The target was a dinitrogenase iron-molybdenum cofactor biosynthesis protein from Planctomycetota, possibly a single domain of it.

Target sequence: MKILITAAAPVLSAKVDEHFGRAAYFIIADTETDGFEAIENDNANALTGAGIASAQKVIKIKPEIVLTGSCGPKAEQLLTAANIKIRTGIKGTVEDALKSAGENC

Starting minibinder, 84 residues: SNNNPADDDDPPGPYAELVDRIRIAYIISQIRLEQRPGDRRVRRLARRIRDLSALLLMAAARGEPLSPRRIAAKNRFLAELLAQ

Here is the predicted structure of the unmutated complex.
Amino acid sequence: MKILITAAAPVLSAKVDEHFGRAAYFIIADTETDGFEAIENDNANALTGAGIASAQKVIKIKPEIVLTGSCGPKAEQLLTAANIKIRTGIKGTVEDALKSAGENC
Amino acid sequence: SNNNPADDDDPPGPYAELVDRIRIAYIISQIRLEQRPGDRRVRRLARRIRDLSALLLMAAARGEPLSPRRIAAKNRFLAELLAQ
Repeated sequence: MKILITAAAPVLSAKVDEHFGRAAYFIIADTETDGFEAIENDNANALTGAGIASAQKVIKIKPEIVLTGSCGPKAEQLLTAANIKIRTGIKGTVEDALKSAGENC
Repeated sequence: SNNNPADDDDPPGPYAELVDRIRIAYIISQIRLEQRPGDRRVRRLARRIRDLSALLLMAAARGEPLSPRRIAAKNRFLAELLAQ
């Protein structure tokens, strides 16, 4: 399962970033291979439309699910249209979020 | 929309909101085109949204505001296109 998590830094020990559209990093993990990749989100500093632009970027990555603190309705609409699941209210570290998703999903 | 929990939903006005809706419609049209690349209706939808977004973005760049009635008509047109 390919999982995308918003993160404050490009490491598994980083905190989950609270805001999807302006998250500093996207961590892309595969629960079957235990591999991960970190991508800097160049939309984090956009003047406007960060959620739309970030959703567009994530749609190209094609994760099965996004784990984040919060997600605005415009980004949610786009991710939903692309059949990408979204879990909000995620707190703690990226590593903790990955462990919970692998066991409960 | 910039940096609060619902920051992507905070449009500065009805014209800027229309621009956001066109961007969203364009992205959705590309998703549908990827899902059904041989579907003539999907290809026509993608072309019509691309043409509309180019026209309205040029009008926005020239500072030609649309009336509230025209904004509502464009929003309805986009919704009908996406319902196909």

The site was largely helical, with nonpolar target residues I52, I59, L78, A81 and A82 alongside polar Q56, K62 and K74. The binder's first helix met it through I24, I27 and I31, while binder D20 and R23 rested against target I52. Binder D20 and E34 formed salt bridges with target K74 and K62, respectively.

Every structure and binding outcome here came from prediction rather than measurement. Each variant was made from and compared with the parent, the best design up to that point. All substitutions were in the binder.

## Variant 1

The D9E+R23Y+I24E+I27V variant was predicted to bind far less tightly than the parent and was discarded. It could not be placed reliably on the target. Binder I24 had lain against target I52, K74 and L78, where a partly buried carboxylate was plausibly costly, although the other substitutions may have contributed.

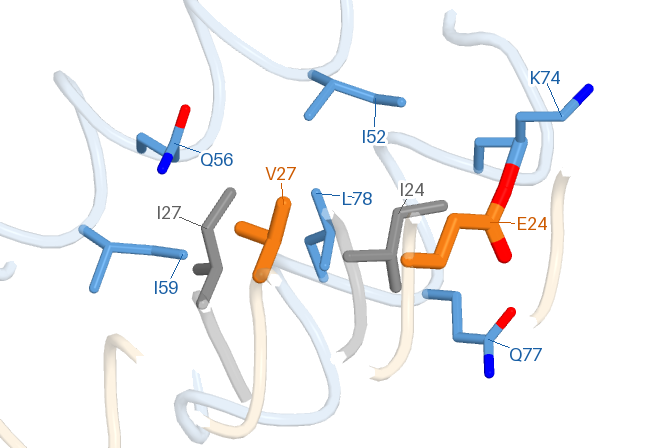
I24E and I27V near target I52, Q56, K74 and L78, with old side chains gray, new ones orange and target residues blue. These views use one predicted model apiece and draw its polar contacts as dashes; some don't hold up in repeat predictions, and the text doesn't count them.

## Variant 2

The binder was changed by D9N+I24K+E34S+Q35S. Predicted binding was greatly impaired, with no dependable pose, and the parent stayed. Lysine may have clashed electrostatically with target K74, while serine lacked the charge that had paired binder E34 with target K62.

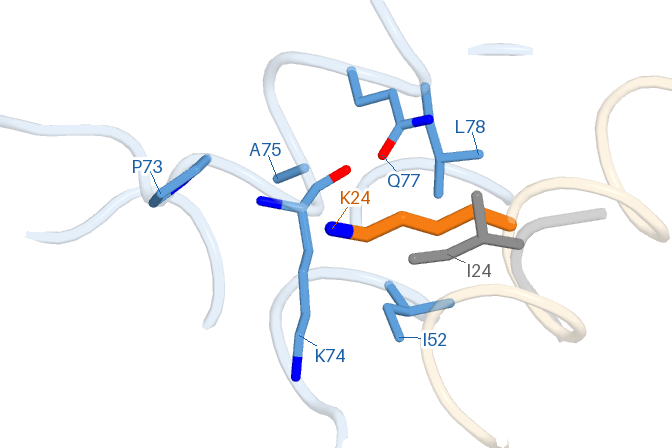
I24K, overlaid on the parent's pose, near target I52, K74 and L78.

## Variant 3

Predicted binding, given N4H+P5E+I27F, dropped steeply, and the variant was rejected. Binder N4 and P5 had only grazed target H19, whereas I27 had fitted against target Q56 and L78. Phenylalanine may have been too bulky there, but no reliable complex emerged to show this.

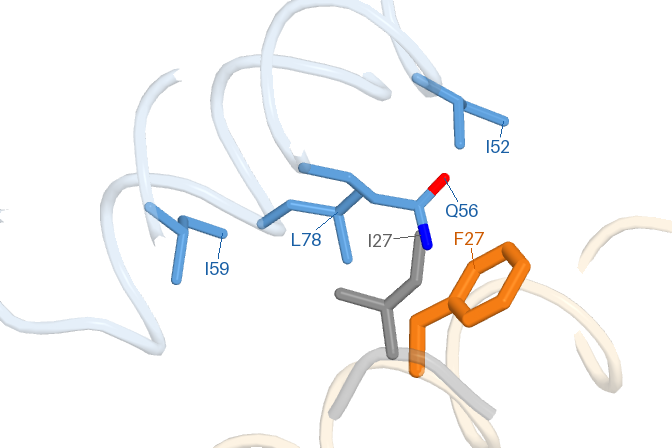
I27F with target I52, Q56, I59 and L78.

## Variant 4

The N3E+D7L+R23H+E34M variant was predicted to bind much less tightly and was not kept. The binder's loop lost faint contacts with target R22, H23 only brushed target I52, and M34 gave up the salt bridge to target K62. In a shifted pose, binder I28 reached target Q77, but binder D20 and I31 left target I52 and I59, respectively.

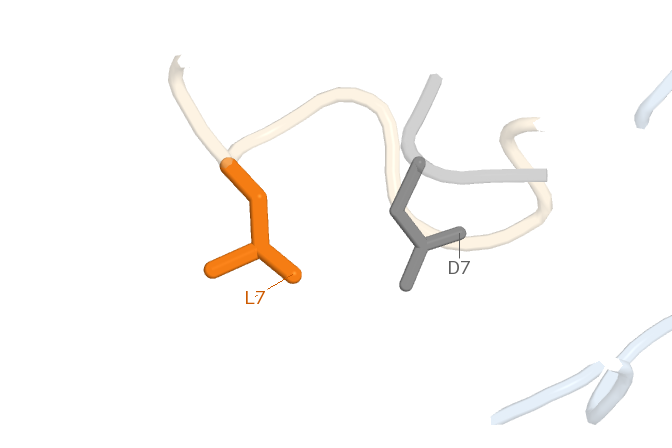
D7L, with the parent overlaid on the new pose and no target residue near enough to draw.

## Variant 5

After D8L+I24T+I27M, predicted binding was severely impaired, so the parent remained. No pose was trustworthy. Both replaced isoleucines had contacted target L78, and small, polar threonine and flexible methionine may have covered it poorly. Binder D8 had made only glancing contacts.

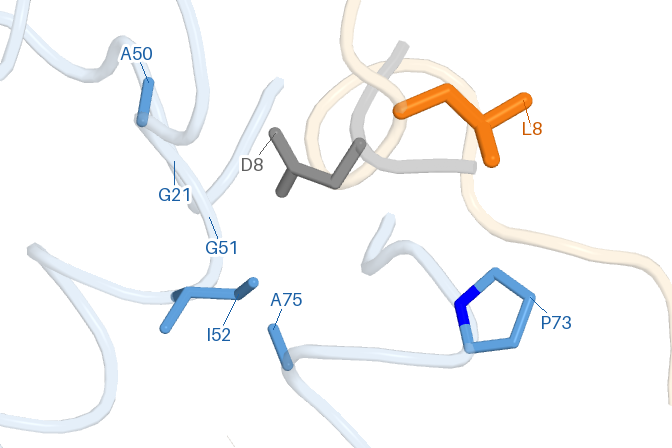
D8L, overlaid on the parent's pose, near target A50, G51 and A75.

## Variant 6

Predicted binding, given D10P+P12V+I31V+L55Q, rose, and this variant became the parent. Binder V31, one carbon smaller than isoleucine, stayed against target I59 and A82 but left A81. The other substituted positions had no persistent target contact before or after, so the contacts did not explain the gain.

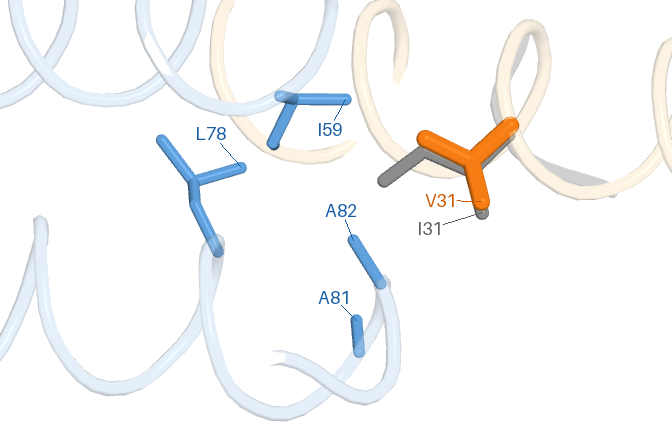
I31V with target I59, L78, A81 and A82.

## Variant 7

The N3D+N4D+D7Q+I24K variant was predicted to bind far more weakly and was set aside, with no credible pose. In the parent, binder N4 had hydrogen-bonded to target H19. Disturbing that bond may have mattered, as may placing lysine once more beside target I52, K74 and L78.

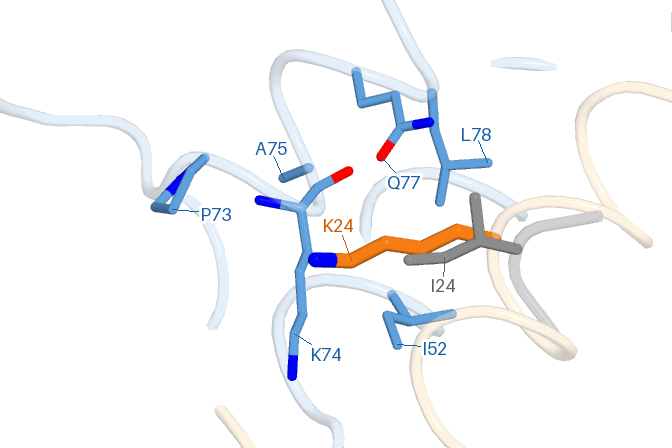
I24K, overlaid on the parent's pose, beside target I52, K74 and L78.

## Variant 8

The binder was changed by S1Q+N3S+N4Q+D20L. There was essentially no net effect on predicted binding, and the parent was retained. Binder Q4 lost the hydrogen bond to target H19. Binder L20 lost the salt bridge but lay against target I52 and K74, and binder I24 gained contact with target Q77. Added packing may have offset the polar losses.

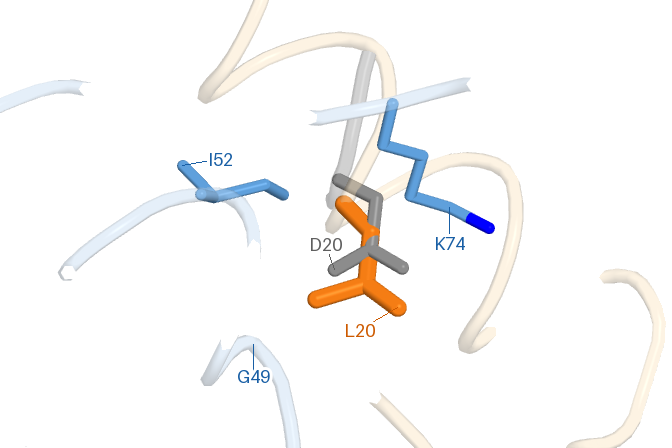
D20L with target G49, I52 and K74.

## Variant 9

Predicted binding, given S1D+R23H+I28L+E34R, dropped, and the parent stayed. Binder R34 put a positive charge near target K62, probably turning attraction into repulsion, and binder L28 kept target L78 but lost A81. The pose shifted, and new hydrogen bonds from binder H23 to target Q56 and binder Q35 to the target A81 backbone apparently did not compensate.

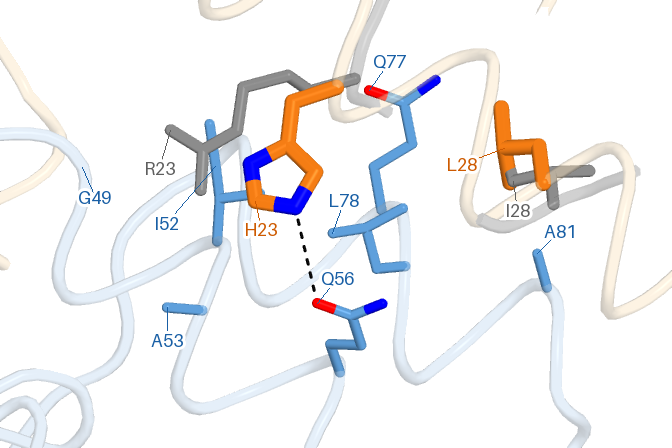
I28L and R23H with target I52, Q56, L78 and A81.

## Variant 10

The V19I+I49T+F77L+L82Q variant was predicted to bind more tightly and became the parent. None of these positions had steadily contacted the target, and afterward only binder Q82 grazed target Q77. Direct contacts did not account for the improvement, though the shifted pose could have reflected altered packing among the binder's helices.

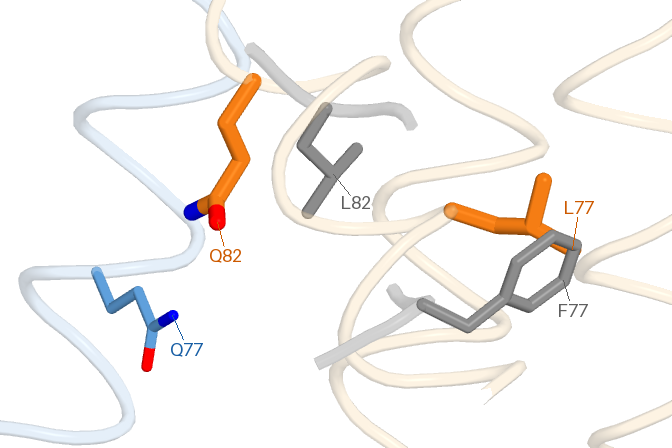
L82Q and F77L with target Q77, the parent overlaid on the new pose.

## Variant 11

D9E+D20S+I24E+V31N was followed by a large impairment in predicted binding and was rejected. No reliable pose was found. Binder D9 and D20 had formed salt bridges with target R22 and K74, respectively. Polar replacements for binder I24 and V31 probably also suited the nonpolar surface around target L78 and I59 poorly.

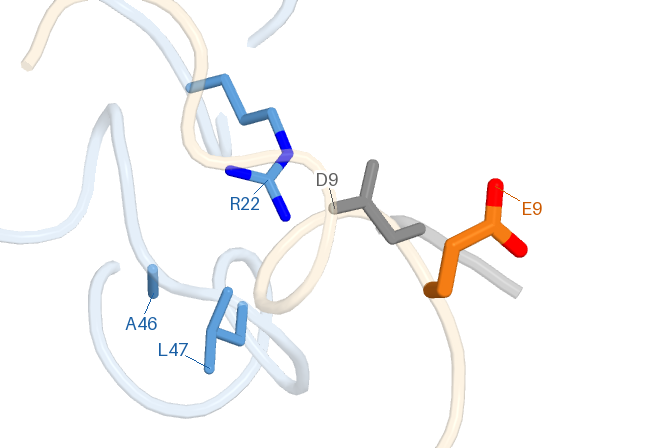
D9E, overlaid on the parent's pose, near target R22, A46 and L47.

## Variant 12

Predicted binding, given D8Q+D20W+I24F+R32V, fell sharply, leaving the pose uncertain and the parent in place. Aromatic rings at binder positions 20 and 24 may have crowded target I52 and K74. Valine also could not reproduce the hydrogen bond from binder R32 to the target A81 backbone.

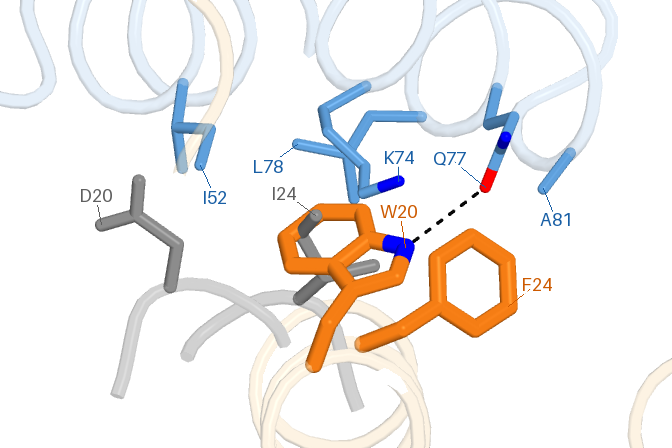
I24F and D20W with target I52, K74 and L78.

## Variant 13

The P5E+D8S+E17L variant was predicted to bind less tightly and was discarded. Binder E5 gained a hydrogen bond to the target G51 backbone, and position 8 merely exchanged faint contacts. Binder L17 lost the salt bridge to target K74, which may have outweighed the new bond.

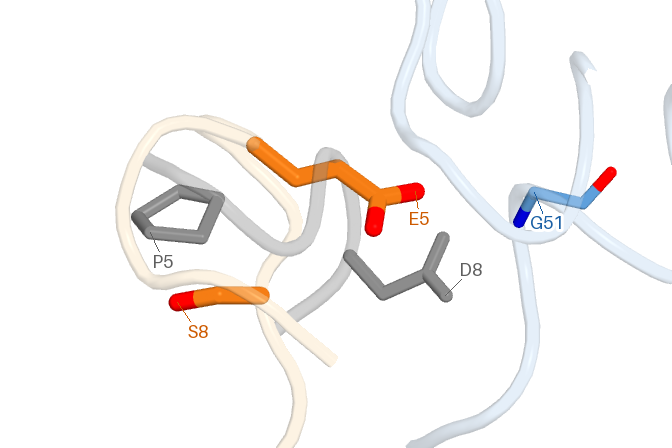
P5E and D8S with target G51, the parent overlaid on the new pose.

## Variant 14

The binder was changed by D9Y+P10K+R21S. Predicted binding was enhanced, and all three substitutions were carried forward. The pose shifted, binder Y9 lost the salt bridge to target R22, binder K10 brushed target L47, and position 21 still made no lasting contact. These changes offered no clear reason for the gain.

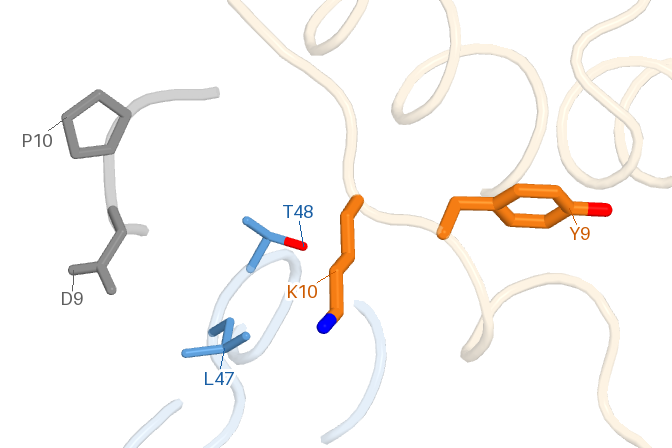
D9Y and P10K with target L47 and T48, the parent overlaid on the new pose.

## Variant 15

Predicted binding, given D20N+R23Q+V31L+E34Q, dropped greatly, and the parent was kept. Neutral amides removed the salt bridges to target K74 and K62, and binder Q23 scarcely reached target I52. In the shifted pose, binder L31 added contact with target A81, and binder R32 and Q82 gained hydrogen bonds, seemingly too little to replace the charge pairs.

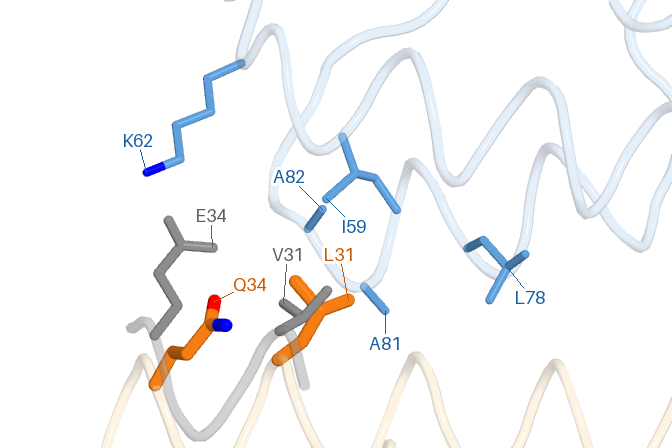
V31L and E34Q with target I59, K62, A81 and A82.

## Variant 16

The D20Y+I28V+V31W variant was predicted to bind far less tightly and was rejected, without a dependable pose. Tryptophan was perhaps too large for the valine's place against target I59 and A82. Tyrosine also removed a charge partner of target K74, and valine shortened the side chain facing target L78 and A81.

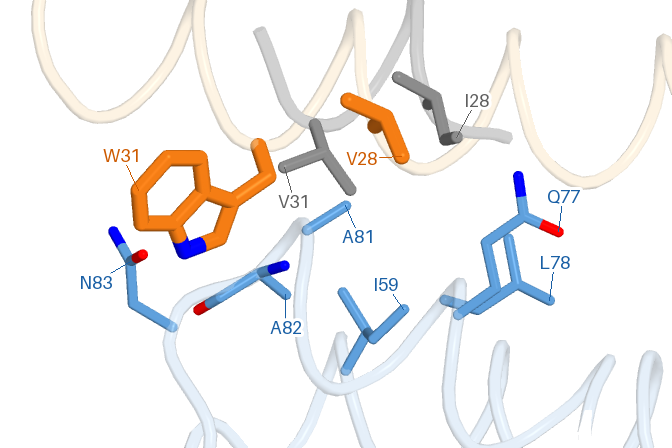
V31W and I28V, overlaid on the parent's pose, near target I59, L78, A81 and A82.

## Variant 17

After D20A+R23N+I27T, predicted binding was heavily impaired, so the parent remained. Binder A20 and N23 only skimmed target I52, and position 20 lost its salt bridge. Binder T27 kept its contacts and hydrogen-bonded to target Q56, while binder P11, V12 and R32 gained contacts. The losses around target I52 and K74 may have dominated.

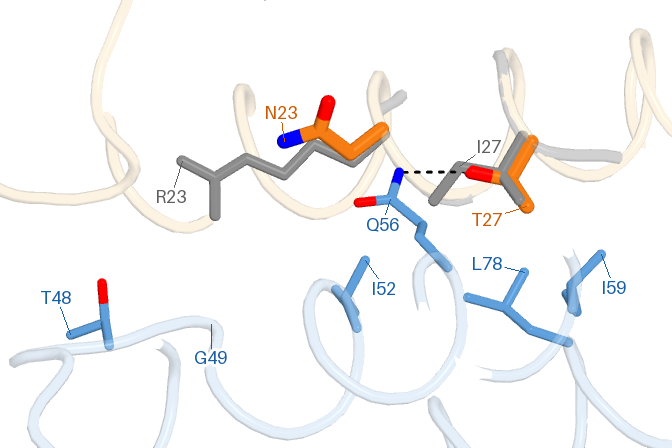
I27T and R23N with target I52, Q56 and L78.

## Variant 18

Predicted binding, given A6E+D20E+Y26W+E34N, fell steeply, and the variant was dropped. Binder E20 still paired with target K74, but the pose shifted, and the salt bridges from binder positions 17 and 34 disappeared. Binder W26 lost a faint contact with target Q56. New hydrogen bonds from binder E6 and R32 to the target backbone appeared insufficient.

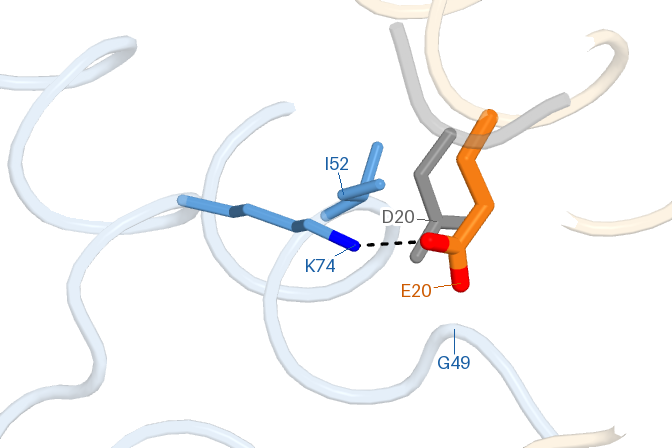
D20E with target G49, I52 and K74.

## Variant 19

The A6P+E17D+I27R+I28M variant was predicted to bind much more weakly and was not kept. It had no reliable placement. Both isoleucines had lain against target L78, where a long, charged arginine was probably unsuitable, and the shorter binder D17 may have reached target K74 less easily.

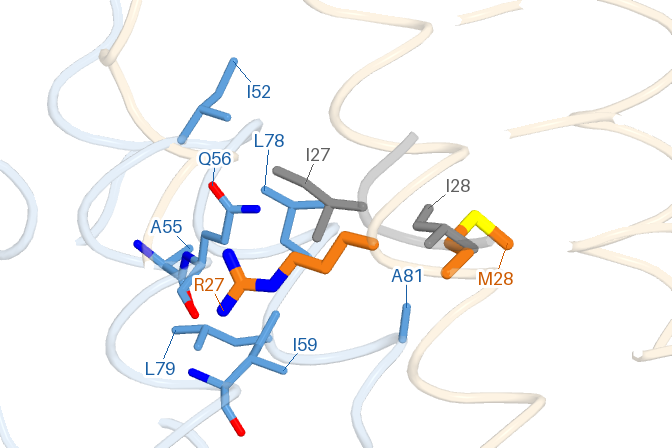
I27R and I28M, overlaid on the parent's pose, near target Q56, L78 and A81.

## Final design and target preferences

Variant 14 was the best overall, with a confidently modelled interface and far better predicted binding than the start. It combined variants 6, 10 and 14, for a net change of D9Y+D10K+P12V+V19I+R21S+I31V+I49T+L55Q+F77L+L82Q.

Final sequence: SNNNPADDYKPVGPYAELIDSIRIAYIISQVRLEQRPGDRRVRRLARRTRDLSAQLLMAAARGEPLSPRRIAAKNRLLAELQAQ

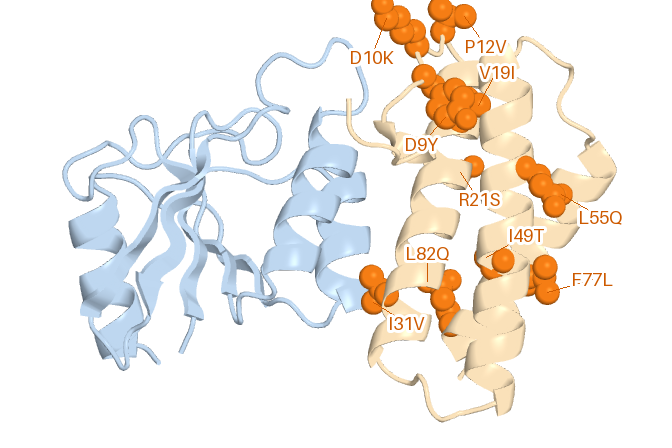
The final complex, with the target pale blue, the binder pale orange and side chains differing from the start as orange spheres.

The predictions favored a binder helix with medium-sized, branched aliphatic side chains at its center: I24 against target I52, K74 and L78, I27 against target Q56 and L78, I28 against target L78 and A81, and V31 against target I59 and A82. Acids flanked this strip, with binder E17 and D20 pairing with target K74 and binder E34 with target K62, although leucine at position 20 was tolerated in one combination. The long side chain of binder R23 covered target I52, and binder Q35 hydrogen-bonded to the target A81 backbone.

Because substitutions always came in groups, individual effects remained inferences. The predictions disfavored charged, polar or aromatic replacements in the aliphatic strip, replacement of binder R23, and loss of either glutamate. They favored variants that preserved this face and mostly changed the loop or positions away from the target.